Side-chain replacements in a minibinder for a MarR family regulator

The target is a MarR family transcriptional regulator from Brucella anthropi.

Target sequence: MSTLTKQEMSRRRIILKDRLEESYFMRSHDFKPETAEVWMAIADGYYGGYTVNVSAIARKTKIDKATVSRHVERLLQRDIPMVTRHERGQDTILRLAQYDLLNPTTTEFFQLRYQAIIDHAEALRSLGV

Starting binder sequence: GLKEALLKAKEKLQKQFDKMFKFYFKNKEKFEKRRKAREAAGDKKDKKLQKKEERVLKAIAKILKPLQEKLNIVENKLDEEEEKEQ

The two are predicted to dock like this:
Amino acid sequence: MSTLTKQEMSRRRIILKDRLEESYFMRSHDFKPETAEVWMAIADGYYGGYTVNVSAIARKTKIDKATVSRHVERLLQRDIPMVTRHERGQDTILRLAQYDLLNPTTTEFFQLRYQAIIDHAEALRSLGV
Amino acid sequence: GLKEALLKAKEKLQKQFDKMFKFYFKNKEKFEKRRKAREAAGDKKDKKLQKKEERVLKAIAKILKPLQEKLNIVENKLDEEEEKEQ
């Protein structure tokens, strides 16, 4: 245990601070951790141009289908839903809703993550990575 | 054709949604700023004012939600039309 360098300890703190800030941001906007993960899986598919269904979300998040379905319902039952559900043939697909796409809170989340990535890259380079 | 009609419907719905979304968010920011000011000043809780503000936001949300649903239906139909062209 005493073999960790101060440099590695500093690098680990950079990552942990980022994760805590993200967790706080989600919690402060009424996202429980698993609900946020389900939303992220839907958003990743949407921004990537892929259709997602409950099965795909379950595979990506490693959360069982029943639990994913409950989180999807939670996202659908907000006063203005963050996601939409559509039937296409026998498949049920999920997308980001217009409310989420235009929401300044969503924009702020990504802007903070972009800046954190830039800052982390510079900090890690300064620490010899 | 159908695709052209769907694109026109999408444009109209998008304009309506954006207008109501702007109105919704403007009110939400106003109420949050007022709530923070009351808390900073140490004013006693005003549950009636907070509930009135919540009712305003819910009323606007009741307009936004159907517009969002209609937009999503139109978008899904446009995707189906593009799949048929393949």

All structures and binding outcomes described here come from computation, not measurement.

The first candidate makes the replacement Asn76Arg in helix 2 of the binder, where the asparagine rests against target His86. Does this compromise recognition of the target? Yes, predicted recognition is severely compromised, and the starting design remains the baseline. No reliable bound arrangement emerges. Arginine is long and positively charged, so it may fit poorly near the target's own Arg88 and Arg95.

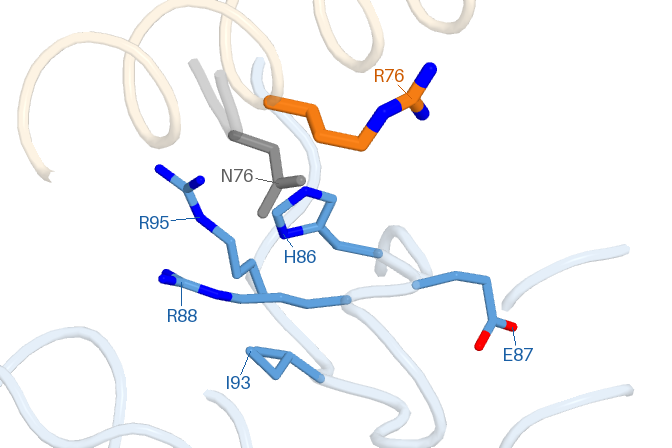
Asn76Arg near target His86, Arg88 and Arg95, with the old side chain gray, the new one orange and target residues blue. The close-ups each come from a single predicted structure, whose polar contacts are dashed; the text goes by what most predictions agree on, which may be fewer bonds.

In helix 2, binder Lys58 touches target Asp79, Lys65 touches target Pro81, Asn72 meets target Thr84 and His86, and the binder's own Asp79 forms a salt bridge with target Arg95. What is the binding consequence of combining Lys58Leu, Lys65Met, Asn72Leu and Asp79Tyr? Predicted binding is greatly reduced, and the candidate cannot be placed with confidence. Removing charges that complement the target is a plausible cause, though no replacement is tested alone.

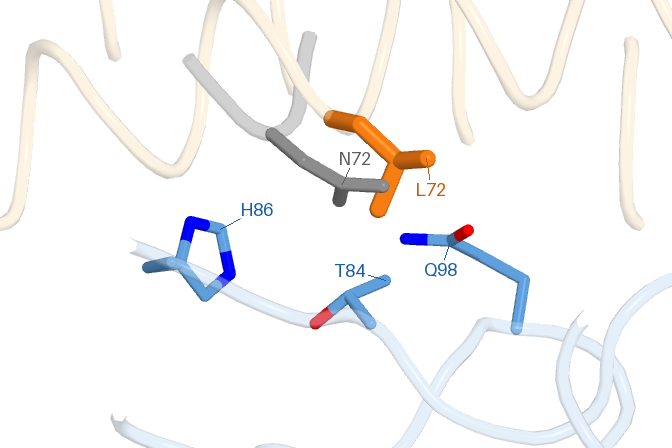
Asn72Leu beside target Thr84, His86 and Gln98.

The next candidate carries Phe21Met, Leu64Asn and Glu75Ala. Binder Phe21, in helix 1, lies against target Tyr99, Leu102 and Pro104, while in helix 2 Leu64 touches target Ile80 and Glu75 hydrogen-bonds to target Gln98. Which is expected to bind more tightly, candidate or baseline? The baseline is. The candidate's position is uncertain, but losing an aromatic ring and making a hydrophobic contact polar could both cost nonpolar packing.

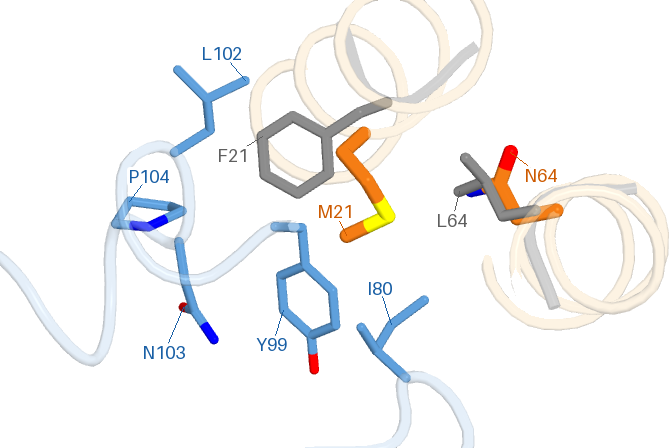
Phe21Met and Leu64Asn with target Ile80, Tyr99, Leu102 and Pro104.

Binder Phe25, in helix 1, sits on target Pro104, and binder Asp79 and Glu83 form salt bridges with target Arg95 and Arg88, respectively. Does binding drop with Phe25Val, Asp79Trp and Glu83Trp? Yes, predicted binding drops steeply, leaving no trustworthy complex to inspect. Tryptophans cannot balance the arginines' charge, and valine may be too short to reach the proline; either could contribute.

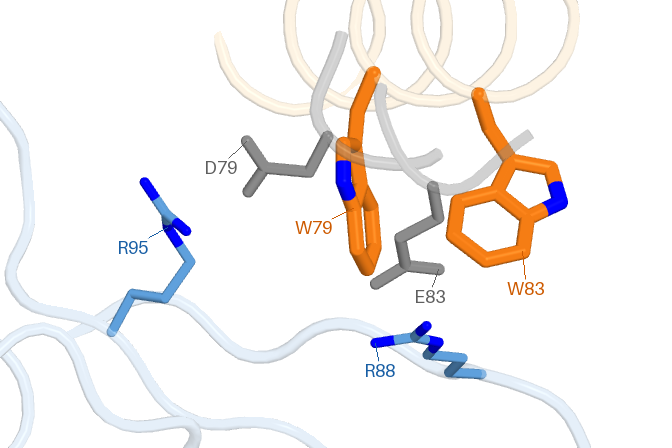
Asp79Trp and Glu83Trp opposite target Arg88 and Arg95.

What do Phe21Tyr, Ala61Arg, Glu75Pro and Asp79Asn together do to affinity? In the baseline, Phe21 covers the patch around target Leu102, Ala61 in helix 2 tucks against target Asp79 and Ile80, and binder Glu75 and Asp79 engage target Gln98 and Arg95. The replacements sharply reduce predicted affinity, and no clear binding mode is found. Proline may disrupt helix 2 and arginine may crowd the alanine's site, but the effects cannot be separated.

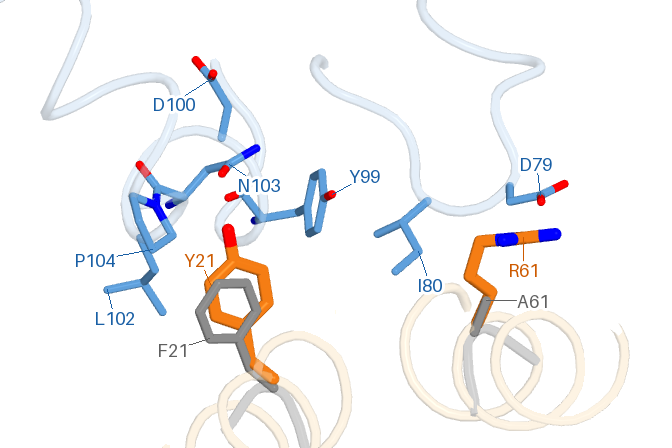
Phe21Tyr and Ala61Arg, laid onto the earlier design's pose, near target Asp79, Ile80, Tyr99 and Leu102.

Does Lys58Glu alone, which reverses the charge of the binder residue touching target Asp79, compromise recognition? Yes, computed recognition is far poorer. Although the complex cannot be modelled reliably, the likely explanation is that a glutamate repels the aspartate that the lysine complements.

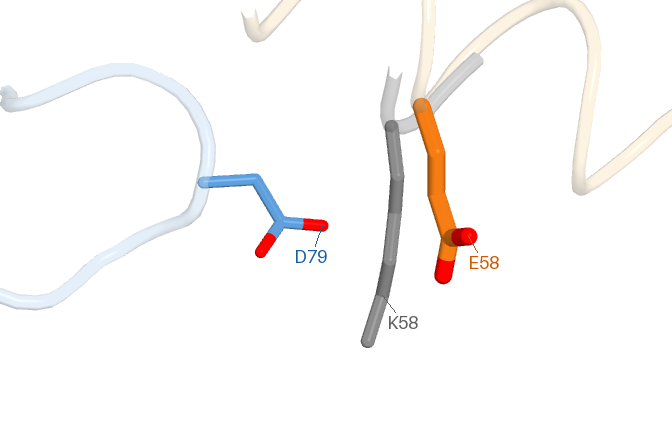
Lys58Glu beside target Asp79.

Binder Phe25 and Lys65 lean on target Pro104 and Pro81, respectively, while Leu67 in helix 2 has no lasting contact with the target. What follows for binding from Phe25Tyr, Lys65Arg and Leu67Ile? Predicted binding is enhanced, and all three replacements enter the baseline.

Binder Arg65 hydrogen-bonds to the backbone of target Arg78 and Asp79 and lies against target Asp79 and Pro81. Tyr25 keeps its proline contact, and Ile67 still has no steady partner. Target Gln98 gains packing from binder Gln14 but loses its hydrogen bond with binder Glu75. Arginine's branched array of hydrogen-bond donors suits a loop's exposed carbonyls, which may help, although the gain belongs to the set.

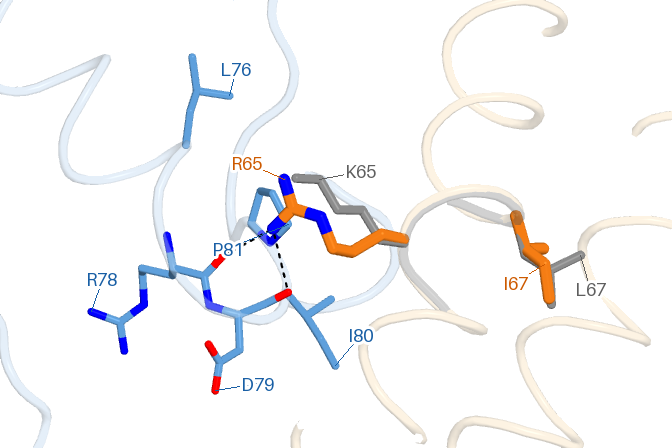
Lys65Arg and Leu67Ile with target Arg78, Asp79, Ile80 and Pro81.

Arg65Tyr exchanges that loop-binding arginine for an aromatic residue. Which holds the target more tightly, this candidate or the new baseline? The baseline does, by a wide predicted margin. The candidate finds no convincing placement. Tyrosine probably cannot reproduce the bonds to the backbone of target Arg78 and Asp79, and it brings no positive charge to the aspartate.

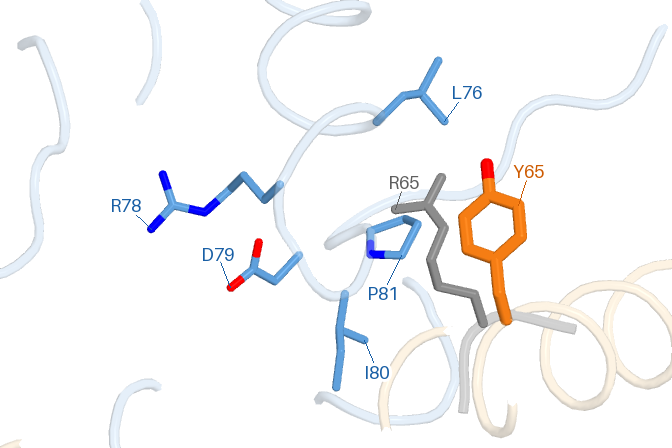
Arg65Tyr near target Leu76, Arg78, Asp79 and Pro81.

Tyr25Trp enlarges the helix 1 ring that rests on target Pro104. Does binding drop? No, predicted binding climbs, and Trp25 is carried forward. The tryptophan contacts target Asn103 as well as Pro104, suggesting that its broader face covers more of this loop.

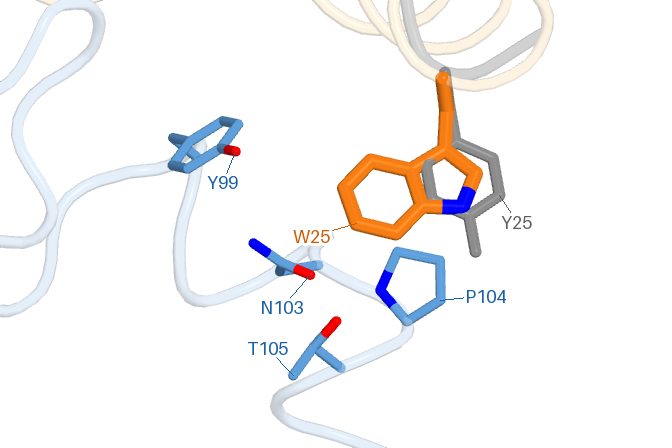
Tyr25Trp with target Tyr99, Asn103, Pro104 and Thr105.

Alongside Trp25 on that loop, binder Gln68 in helix 2 touches target Ala97 and hydrogen-bonds to the backbone of target Pro81, Gln98 and Tyr99. Binder Asn72 now bonds to target Thr84, and Asn76 to target His86 and Arg95. What do Trp25Pro, Gln68Leu, Asn72Trp and Asn76Thr do to affinity? They greatly lower the computed affinity, and the bound geometry is unresolved. Proline removes the broad ring and may distort helix 1, while leucine cannot make glutamine's side-chain hydrogen bonds, so several causes are possible.

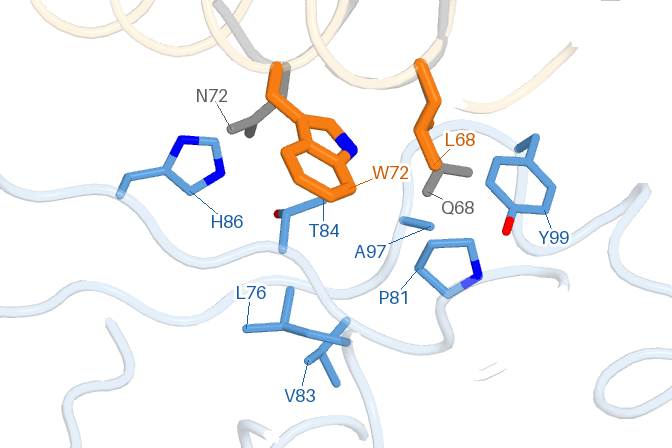
Gln68Leu and Asn72Trp among target Pro81, Thr84, His86, Ala97 and Tyr99.

In helix 1, binder Phe17 meets target Gln98, Tyr99 and Leu102, and Tyr24 meets target Ile80 and Tyr99. Binder Leu64 also touches that isoleucine. Do Phe17Met, Tyr24Phe and Leu64Phe compromise recognition? Yes, modelled recognition suffers badly, with no dependable docking. All the new side chains are hydrophobic, so shape, or perhaps the tyrosine hydroxyl, appears to matter too.

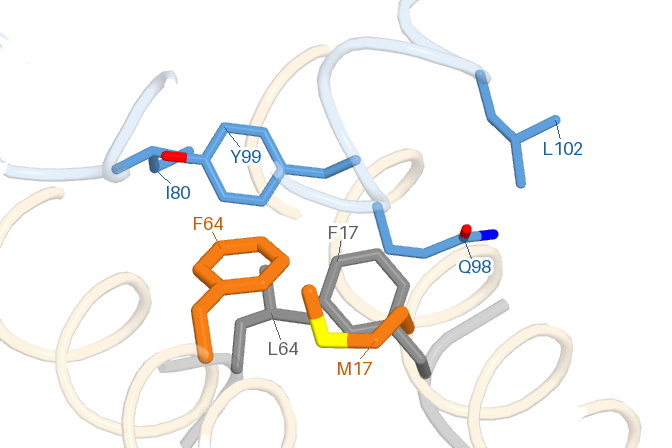
Phe17Met and Leu64Phe near target Ile80, Gln98, Tyr99 and Leu102.

Tyr24Trp, Asn72Leu and Asn76Tyr alter the binder ring beside target Ile80 and Tyr99 and the asparagines bonded to target Thr84, His86 and Arg95. What is the consequence for binding? Predicted binding is much reduced, and the new contacts cannot be established. Added bulk and lost polar bonds along the target's strands are both reasonable suspects.

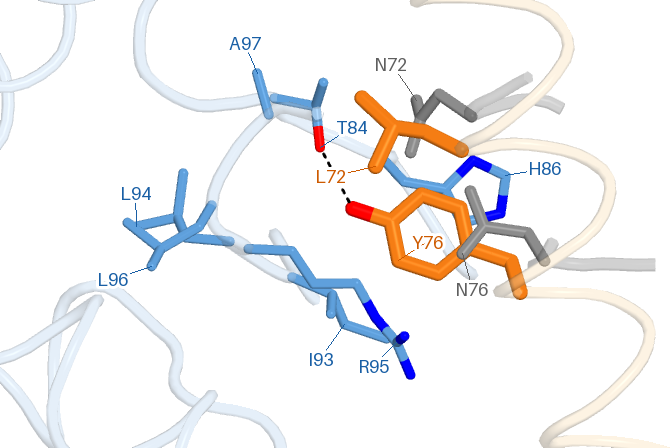
Asn76Tyr and Asn72Leu facing target Thr84, His86, Ile93 and Arg95.

Asp79Ser removes the binder carboxylate paired with target Arg95. Which binds more tightly, candidate or baseline? The prediction favors the baseline. Serine only grazes the arginine, and being short and neutral, it presumably cannot make up for the salt bridge.

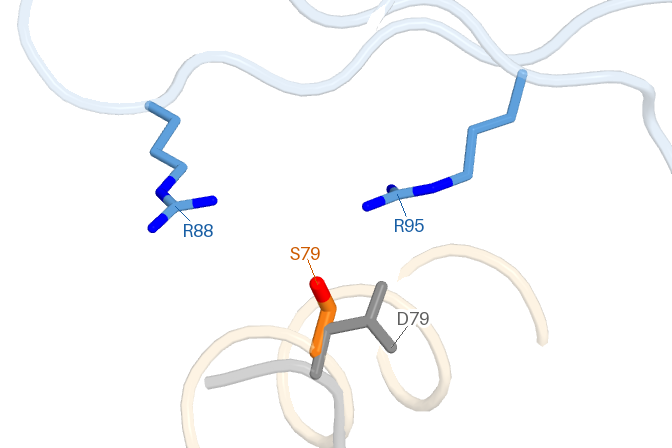
Binder Asp79Ser with target Arg88 and Arg95.

Phe21Gln puts an amide in place of the binder ring lying on target Tyr99, Leu102 and Pro104. Does binding fall? Yes, predicted binding falls a long way, and no well-defined complex results. A flexible, polar side chain is probably a poor match for this largely nonpolar patch.

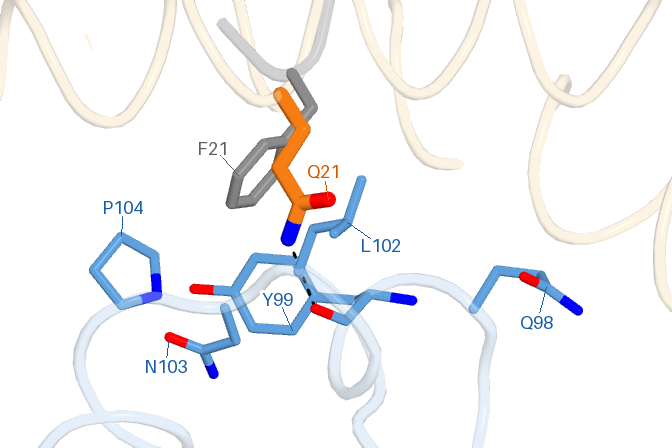
Phe21Gln near target Tyr99, Leu102 and Pro104.

Along helix 2, binder Leu71 touches target Gln98, Asn72 bonds to target Thr84, Asn76 bonds to target His86 and Arg95, and Glu83 pairs with target Arg88. What do Leu71Ile, Asn72Thr, Asn76Ser and Glu83Asp do to affinity? They raise the predicted affinity, and this candidate becomes the baseline.

Ile71 stays on target Gln98, Thr72 fits against target Thr84 and His86, Ser76 hydrogen-bonds to that histidine, and Asp83 adds packing to the salt bridge with target Arg88. Elsewhere, binder Phe17, Asp18 and Gln68 gain contact with target Ile80, Leu102 and Thr84, respectively. Binder Tyr24 leaves target Tyr99, and target Pro81 loses its contact with Arg65 and its backbone bond with Gln68. Compact side chains of similar chemistry may let the helix settle better against the strands, but no single replacement can take the credit.

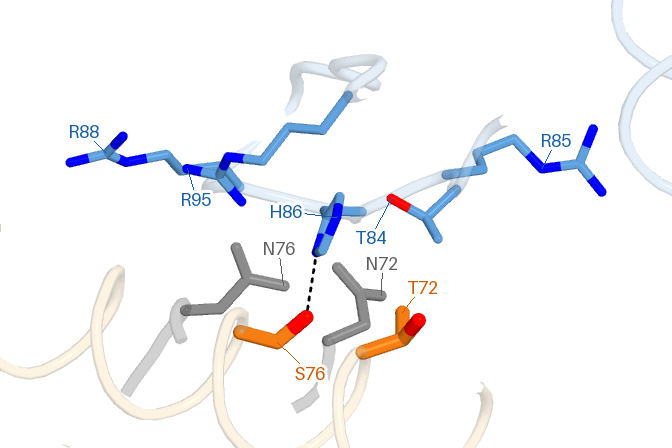
Asn72Thr and Asn76Ser with target Thr84, His86 and Arg95.

Binder Trp25 covers target Asn103 and Pro104, Lys58 now forms a salt bridge with target Asp79, and Gln68 touches target Thr84 and Ala97 while bonding to the backbone of target Gln98. Do Trp25Tyr, Lys58Asn and Gln68Ile compromise recognition? Yes, predicted recognition is heavily impaired.

Tyr25 reaches only target Pro104, Asn58 scarcely meets target Asp79, and Ile68 lies against target Pro81 and Tyr99 without the backbone bond. Binder Arg65 regains target Pro81 but loses its bond to the backbone of target Asp79, and Ile71 parts from target Gln98. The new packing apparently fails to repay these combined losses.

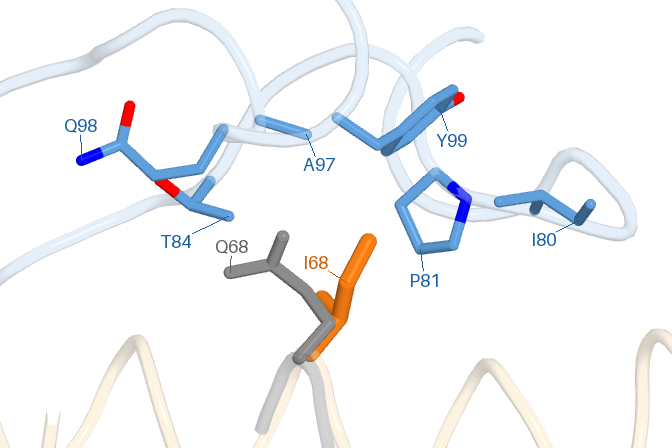
Gln68Ile among target Pro81, Thr84, Ala97, Gln98 and Tyr99.

Binder Phe17 nestles among target Ile80, Gln98, Tyr99 and Leu102, Arg34 in helix 1 has no consistent target partner, and Ser76 bonds to target His86. How does binding respond to Phe17Trp, Arg34Glu and Ser76Asp? Predicted binding is reduced, so the baseline stands.

Trp17 retains only target Gln98 and Tyr99, Asp76 keeps the histidine bond, and Glu34 makes no lasting contact. Binder Gln14 and Asp18 lose target Gln98 and Leu102, although Phe21 gains target Ile80 and Thr106 and Trp25 gains target His29. The larger ring may displace helix 1, but the charge changes could also contribute.

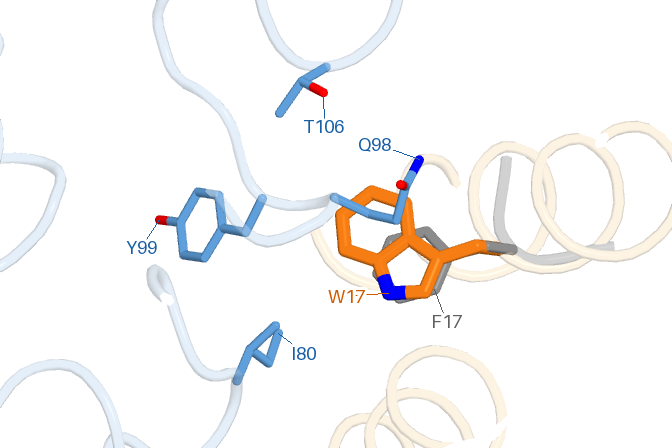
Phe17Trp, with the old binder laid onto the new pose, near target Ile80, Gln98, Tyr99 and Thr106.

The best design overall carries Phe25Trp, Lys65Arg, Leu67Ile, Leu71Ile, Asn72Thr, Asn76Ser and Glu83Asp. It is predicted to bind far better than the starting design, and its interface is modelled with confidence.

Final binder sequence: GLKEALLKAKEKLQKQFDKMFKFYWKNKEKFEKRRKAREAAGDKKDKKLQKKEERVLKAIAKILRPIQEKITIVESKLDEEEDKEQ

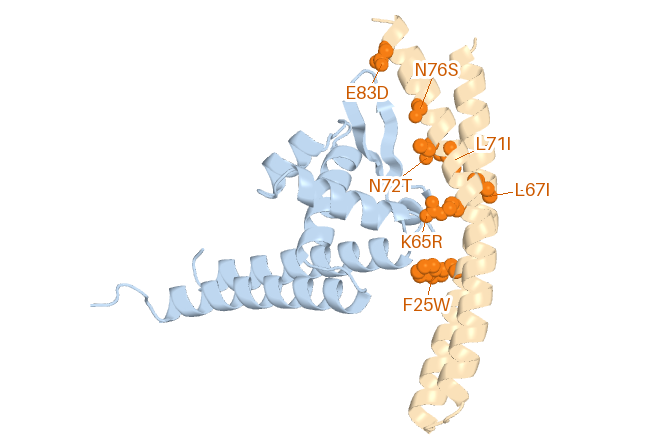
The whole final complex, with the target pale blue, the binder pale orange and side chains that differ from the start as orange spheres.

On binder helix 1, the predictions favor an aromatic face of Phe17, Phe21, Tyr24 and Trp25 over target Ile80 and the stretch from Gln98 to Pro104. Single replacements support phenylalanine over glutamine at position 21 and tryptophan over tyrosine at 25. Larger rings at 17 and 24 appear only in combinations that fare worse.

On helix 2, they favor positive Lys58 beside target Asp79, and Arg65 bonding to the backbone of target Leu76, Arg78 and Asp79. Farther along, acidic binder residues at 79, 82 and 83 meet target Arg88, with 79 also reaching target Arg95. The best design also has nonpolar Ala61 and Leu64 on target Ile80, Gln68 and Ile71 at target Gln98, and compact, polar Thr72 and Ser76 near target His86, although these choices are tested only in groups.

The predictions argue against a negative charge at binder position 58, tyrosine at 65, arginine at 76 and loss of the acid at 79. Less directly, they discourage prolines within the helices and the wholesale exchange of polar contacts for hydrophobic ones.